Fitting a nanobody to the YcfA-like protein of Moorella thermoacetica

How does a binder cover a greasy surface that has charged groups scattered around it? This site on the YcfA-like protein from Moorella thermoacetica mixes leucines, valines, a phenylalanine and a proline with glutamates and lysines. Burying nonpolar groups is generally favorable, while burying a charge without a partner is costly.

Target sequence: MSIFLVISGQEVVRALQKGGFVKVSQKGSHVKLRKSEENIRTVIVPLHEELAPGTLKSILRQSGLTVKELKNLLNC

Starting nanobody (VHH): QLQLVESGGGLVQAGGSMRLSCAASRNIIDYSFGWHRQAPGKQRELVAKIGLVRAKYADSVKGRFTISRDNTKNTVYLQMNSLKVEDTAVYYCAALNLLTLNLYWGQGTQVTVSS

The two are predicted to dock like this:
């Protein structure tokens, strides 16, 4: 359990899809998503009920999303 | 460096209510927050945490305490209702920077619940 995160892998997957990412595969409890705009971006999201902070940091880096952008996608 | 200052603690009778505030020295959009408490002779324990959109609570306070955040005021709150003597502790605000993973603590505020 992460000390301060209250976000699940599935919530992140849904937010990424609203941001234009498409599921391309799933290997066990890990979902791979891809978005093609200027560059191809690939993001791996573990489907844990509560993501660790390091995992979320990695997802932000891979997706190119800011925290504000992720927050907005979680709310829509 | 983020500074956190808790306020709102004090003496309250059992059954009463109290609201704690945690004022941050800068914009909090990139942070998640927790309230912890430490009673005399006990280890510090997580009471409530809030991420970007959702909150979670320790079982001992569920239904009585509410954590909230106001990003426009750079402040996090803990509303404590139906207080019990066992809620007596020093309450600490903590913040986690989601980009750097640095953890910051306030100095704490005393809450004393008398019977």
């Amino acid at each position: 359990m992460s000390i301060f995160l209250v976000i699940s892998g599935q919530e992140v997957v849904r937010a990424l899809q609203k941001g234009g990412f498409v599921k391309v595969s799933q290997k066990g409890s890990h979902v791979k998503l891809r978005k093609s705009e200027e560059n191809i971006r690939t993001v791996i999201v573990p489907l844990h009920e509560e993501l660790a902070p390091g995992t979320l940091k990695s997802i932000l880096r891979q997706s190119g999303l800011t925290v504000k952008e992720l927050k907005n996608l979680l709310n829509c | 460096q983020l500074q956190l200052v808790e306020s709102g603690g004090g003496l309250v009778q059992a059954g009463g209510s109290m609201r704690l505030s945690c004022a941050a020295s800068r914009n909090i959009i990139d942070y998640s927050f927790g309230w912890h408490r430490q009673a005399p002779g006990k280890q510090r324990e997580l009471v409530a945490k809030i991420g970007l959109v959702r909150a979670k609570y320790a079982d001992s306070v569920k239904g009585r305490f509410t954590i909230s955040r106001d990003n426009t005021k750079n402040t996090v709150y803990l509303q404590m209702n139906s207080l019990k003597v066992e809620d007596t502790a020093v309450y600490y605000c903590a913040a986690l920077n989601l980009l750097t993973l640095n953890l910051y603590w306030g100095q704490g505020t005393q809450v004393t619940v008398s019977s």

Residues are numbered sequentially along each chain, without an antibody numbering scheme, and belong to the binder unless marked as the target's. At the start, CDR2 pairs with target E11 and E50 and touches the helical residues V67, K71 and L74 of the target. CDR3 lays its leucines against target F4, L5, P53, K57 and V67.

Every structure and binding outcome here is computed rather than measured. Each round is compared with the parent sequence, meaning the best design so far.

1. Does V53→N in CDR2 bring about stronger predicted binding than that of the starting design? Result: Yes, stronger binding is predicted, and this becomes the parent sequence. V53 only grazes target L74 and N75, whereas N53 settles against L74. The closer fit may contribute, though this contact alone does not explain the gain.

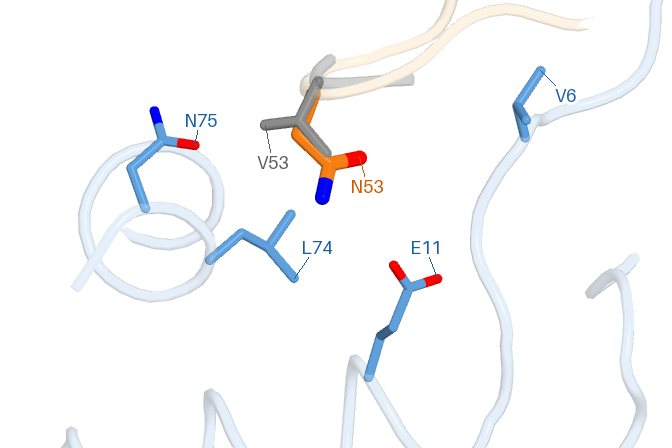
V53→N near target V6, E11, L74 and N75, with the old side chain gray, the new one orange and target residues blue. Only one of the repeated predictions is pictured each time, with dashes for its possible hydrogen bonds; the text goes by what most predictions agree on, which may be fewer bonds.

2. Do I29→T in CDR1 and L98→I in CDR3 leave predicted affinity intact? Result: No, it drops, and the parent sequence stays. I29 rests on target K68 and K71, while the smaller, more polar T29 only brushes target V67 and K68. Position 98 meets target L5 and V67 either way. Lost packing at 29 is a plausible cause, but the two substitutions are not tested separately.

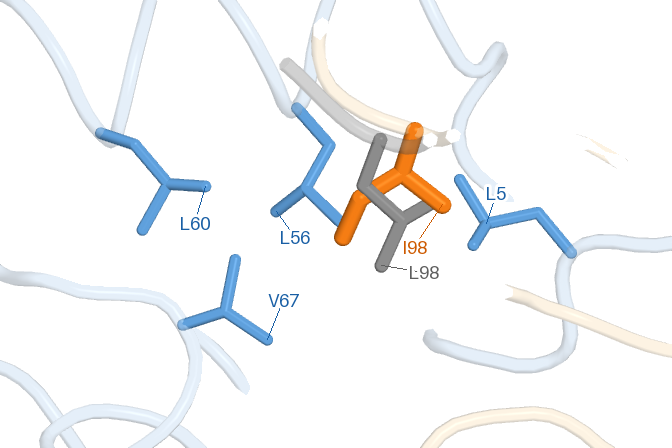
L98→I among target L5, L56, L60 and V67.

3. Is L103→A in CDR3 predicted to be a gain-of-affinity substitution? Result: No, it greatly reduces computed affinity, so L103 is kept. Neither side chain holds a steady target contact in this background, which leaves the loss unexplained by contacts. Leucine may support the shape of the loop in a way that alanine's methyl group cannot.

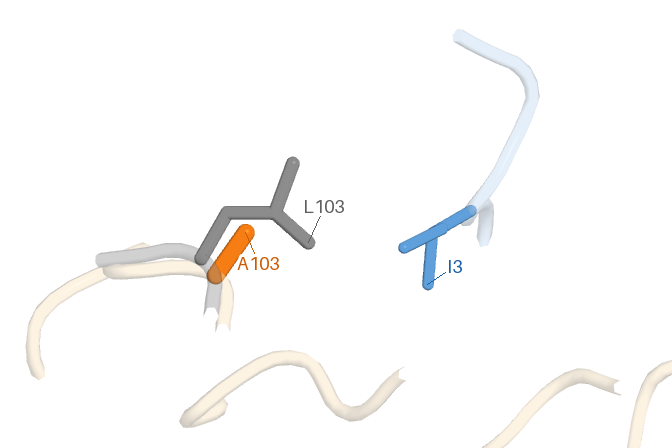
L103→A beside target I3.

4. Do N53→I in CDR2 and L101→Y in CDR3 give stronger modelled binding than the parent sequence? Result: No, modelled binding weakens sharply, and neither is kept. I53 still touches target L74. Y101 retains leucine's contacts with target P53 and K57 and adds hydrogen bonds to the target backbone at P53 and G54. Elsewhere, L52 loses target L70 and L98 loses target V67, suggesting that making room for the ring disturbs nonpolar packing across the site.

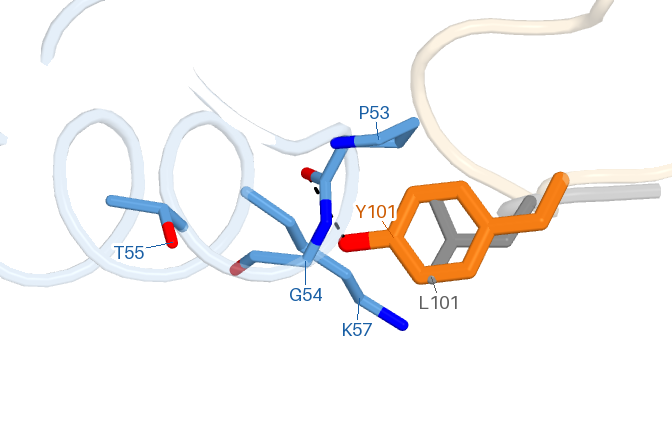
L101→Y with target P53, G54, T55 and K57.

5. Is predicted affinity intact after K56→R in CDR2 and A95→W in CDR3? Result: No, it falls steeply, and both are discarded. K56 lies against target V6 and forms a salt bridge with target E50, while A95 has no stable target contact. The variant cannot be placed reliably on the target. Arginine preserves the charge but changes its geometry, and tryptophan may crowd the base of the loop, so either could be responsible.

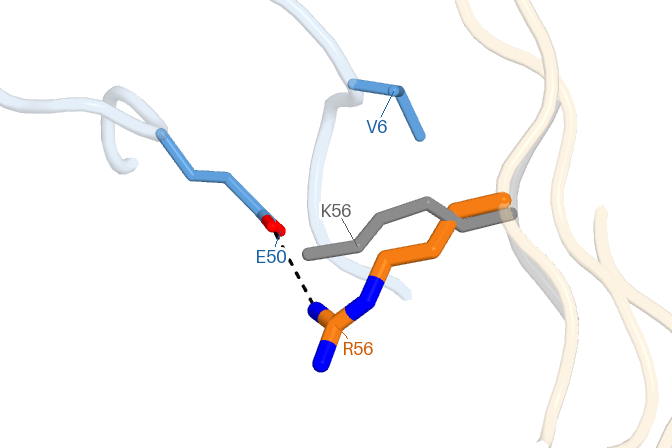
K56→R next to target V6 and E50.

6. Are K49→Q and R54→Y, both in CDR2, expected to raise affinity? Result: No, together they reduce predicted affinity severely, and the parent sequence stands. K49 forms a salt bridge with target E50, and R54 forms one with target E11. Both touch target V6, and K49 also meets target F4. The variant has no dependable bound structure. Removing positive partners for the glutamates is a likely cause, though each substitution's share is unknown.

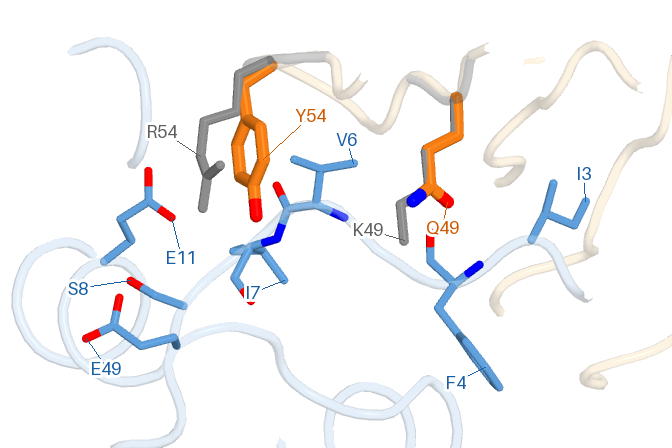
K49→Q and R54→Y, laid onto the earlier design's pose, with target I3, F4, V6, I7, S8, E11 and E49.

7. Does L96→K in CDR3 strengthen predicted binding? Result: No, predicted binding is far weaker, and L96 remains. Leucine sits against the nonpolar ring of target P53, while the lysine variant's placement is uncertain. A charged amine is probably costly to remove from water here, since proline offers it no compensating partner.

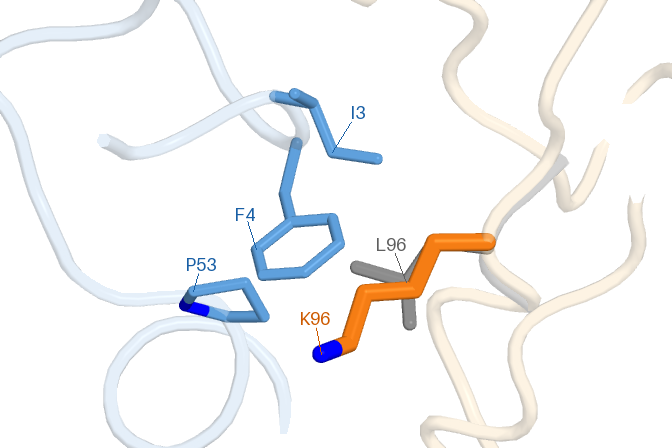
L96→K near target I3, F4 and P53.

8. Does L101→Y alone leave computed affinity intact? Result: No, it drops heavily, and the substitution is set aside. L101 lies against target P53 and K57, and this time the tyrosine variant yields no trustworthy complex. Tyrosine is therefore enough to cause a large loss, perhaps through its bulk, and the hydrogen bonds modelled in round 4 deserve caution.

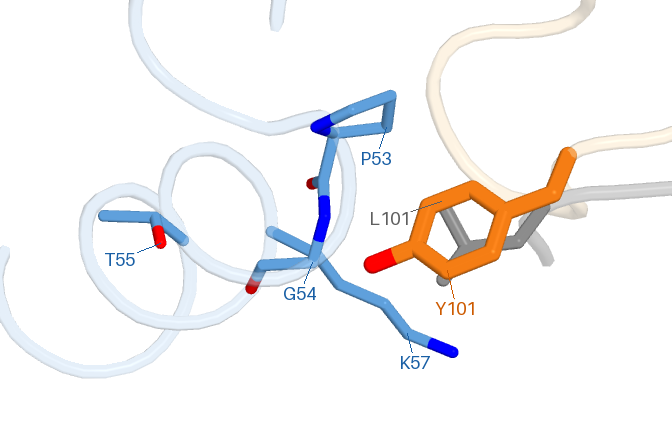
L101→Y on its own, beside target P53, G54, T55 and K57.

9. Is N53→I alone a predicted gain-of-affinity substitution? Result: No, computed affinity is about unchanged, so the parent sequence keeps N53. Both side chains rest on target L74, and the position appears to accept polar and nonpolar groups alike. Together with round 8, this points to tyrosine as the source of the loss in round 4.

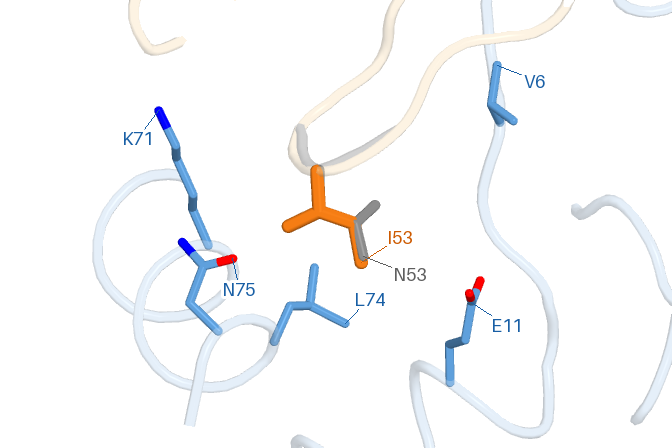
N53→I with target V6, E11, K71, L74 and N75.

10. Does L52→Y in CDR2 bring about stronger modelled binding? Result: No, modelled binding weakens greatly, and L52 stays. Leucine nestles among target V67, L70, K71 and L74 and makes a backbone hydrogen bond to target K71. With tyrosine, no convincing bound arrangement emerges. The longer, rigid ring and its hydroxyl probably fit poorly into this largely aliphatic patch.

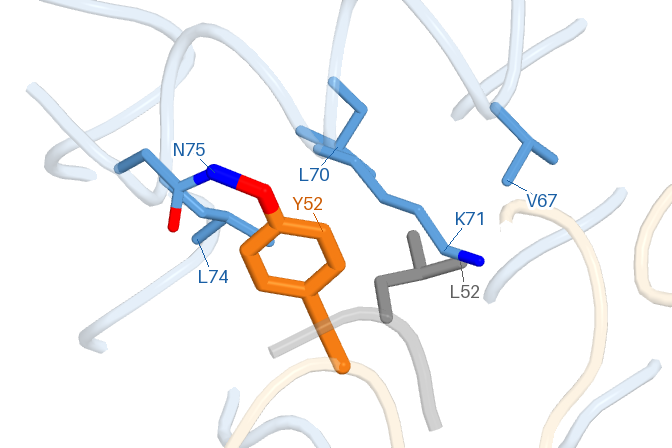
L52→Y among target V67, L70, K71, L74 and N75.

11. Do A94→L and L101→I, both in CDR3, leave predicted affinity as it was? Result: No, it actually increases, and both enter the parent sequence. Position 94 has no steady target contact before or after, and I101 meets target P53 and K57 just as leucine does. Elsewhere, K49 trades packing against target F4 for a hydrogen bond to its backbone, and framework W105 reaches target M1. The binder may seat itself a little differently, but this round cannot divide the credit.

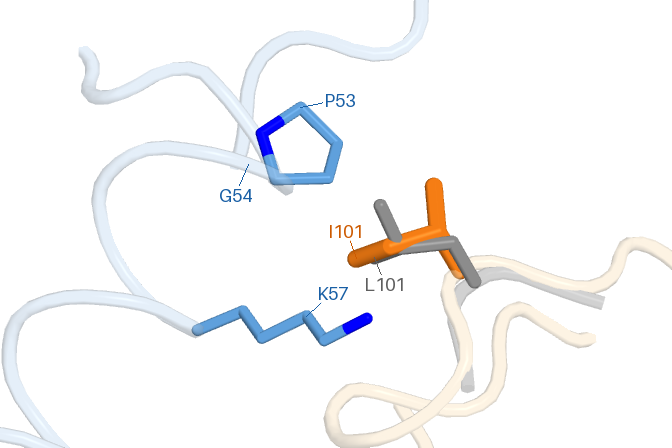
L101→I beside target P53, G54 and K57.

12. Is L103→W expected to be a gain-of-affinity substitution? Result: No, it sharply reduces predicted affinity and is not carried forward. L103 has no persistent target contact, whereas W103 reaches target M1. That added contact does not account for the loss. One possibility is that the large indole disturbs the packing of CDR3 itself.

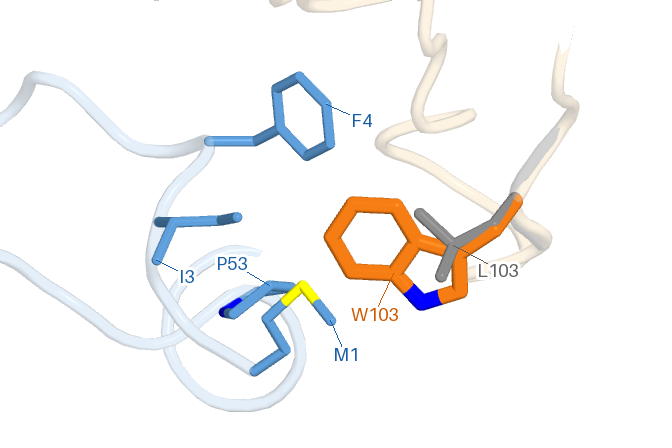
L103→W near target M1, I3, F4 and P53.

13. Do N53→V in CDR2 and L96→I in CDR3 give stronger computed binding than the parent sequence? Result: Yes, stronger binding is predicted, and both are carried forward. Position 53 returns to valine and still touches target L74. I96 keeps target P53 and adds target I3, while L98 gains target L56. Since valine fares worse than asparagine in round 1, broader nonpolar packing around I96 is an attractive explanation, but neither substitution is isolated in this background.

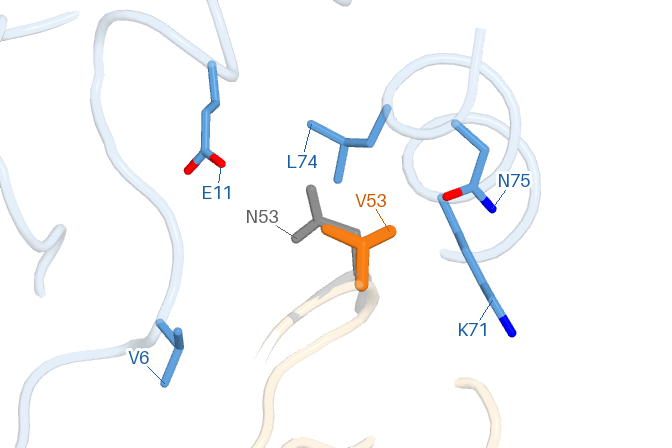
N53→V with target V6, E11, K71, L74 and N75.

14. Does L103→W leave the predicted affinity of this new parent sequence intact? Result: No, it drops steeply, and leucine stays. L103 now lies against target I3. Tryptophan touches the same residue, but I96 loses its own contact with it. The ring seems to take up space at a neighbor's expense.

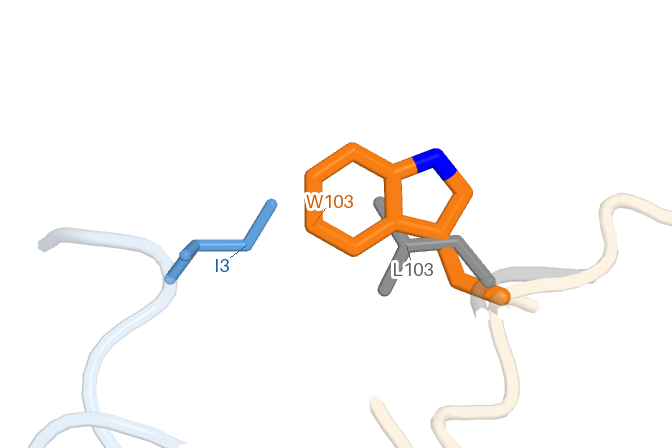
L103→W beside target I3.

15. Is I101→L, a return to the starting residue, predicted to improve affinity? Result: No, it greatly reduces computed affinity, and I101 is retained. Leucine keeps target P53 and K57 and adds target G54, while L99 gains a backbone hydrogen bond to target K57. These added contacts do not explain the loss. The single substitution does show a preference for isoleucine in this background, perhaps because branching next to the backbone steadies the loop.

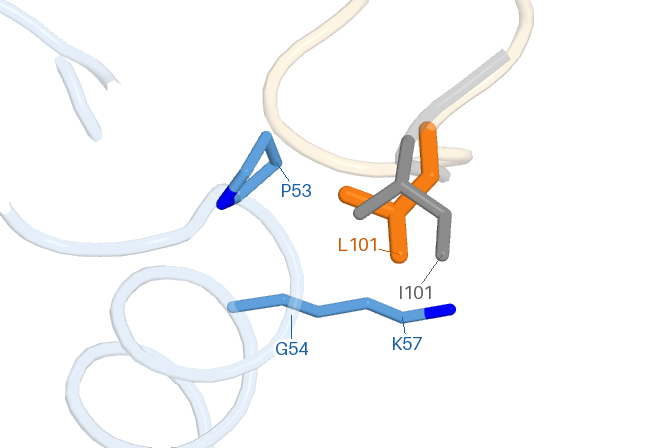
I101→L with target P53, G54 and K57.

16. Does G51→I in CDR2 bring about stronger predicted binding? Result: No, predicted binding is much weaker, so glycine remains. G51 only skims target V6, and the isoleucine variant has no reliable position on the target. There may be no room for a side chain here, or the loop may need a backbone shape that glycine adopts more easily.

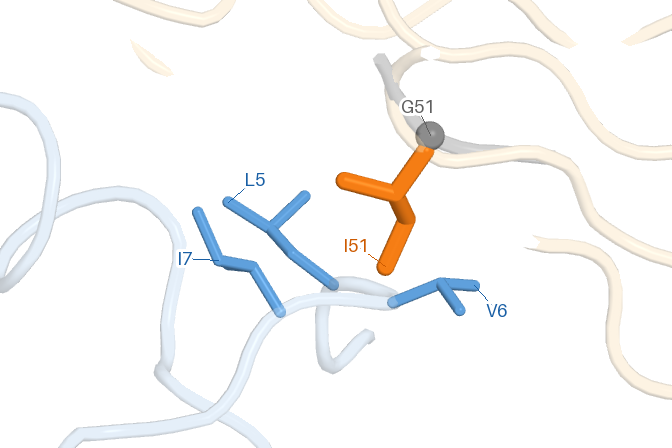
G51→I, laid onto the earlier design's pose, near target L5, V6 and I7.

17. Do I29→V in CDR1 and L98→W in CDR3 leave modelled affinity intact? Result: No, it falls a long way, and neither is adopted. I29 makes only glancing contact with target V67 and K71, while L98 fits among target L5, L56 and V67. The variant's bound structure is too uncertain to read. Tryptophan plausibly overfills that space, though a contribution from valine cannot be excluded.

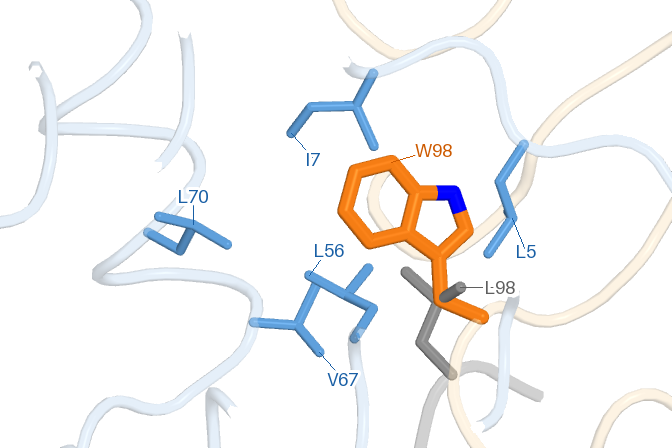
L98→W among target L5, I7, L56, V67 and L70.

The best design overall comes from round 13 and is predicted to bind far better than the start, with a confidently modelled interface. It carries A94→L, L96→I and L101→I, with position 53 back at its original valine.

Final sequence: QLQLVESGGGLVQAGGSMRLSCAASRNIIDYSFGWHRQAPGKQRELVAKIGLVRAKYADSVKGRFTISRDNTKNTVYLQMNSLKVEDTAVYYCLAINLLTINLYWGQGTQVTVSS

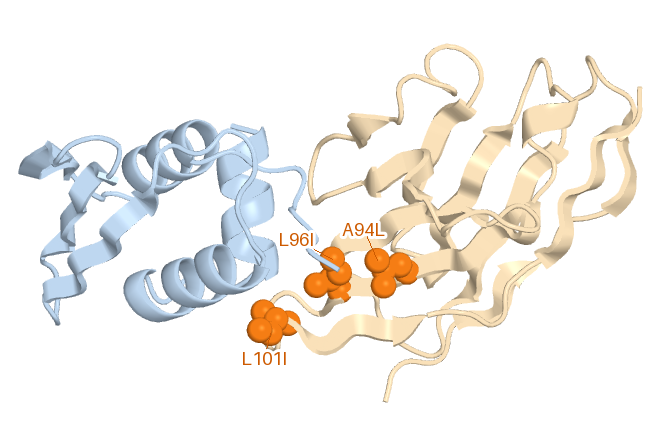
The whole final complex, with the target pale blue, the binder pale orange and the side chains that differ from the start as orange spheres.

What does this target want from a binder? The predictions favor aliphatic side chains on its nonpolar surface and positive charges beside its glutamates. In CDR2, L52 covers target V67, L70, K71 and L74, while K49 and K56 pair with target E50 and R54 pairs with target E11. Those charged positions are only tested in paired substitutions, so their individual worth is inferred. Glycine is favored over isoleucine at 51, and position 53 is comparatively tolerant.

In CDR3, the predictions favor I96 against target I3 and P53, L98 among target L5, L56 and V67, I101 against target P53 and K57, and L103 beside target I3. L94 accompanies them without a demonstrated role of its own.

The predictions disfavor tyrosine at 52 or 101, lysine at 96, either alanine or tryptophan at 103, and removing the charges at 49 and 54 together. Tryptophan at 95 or 98 is suspect but untested alone. On this surface they reward closely matched shape, down to the difference between leucine and isoleucine, more than added bulk or extra contacts.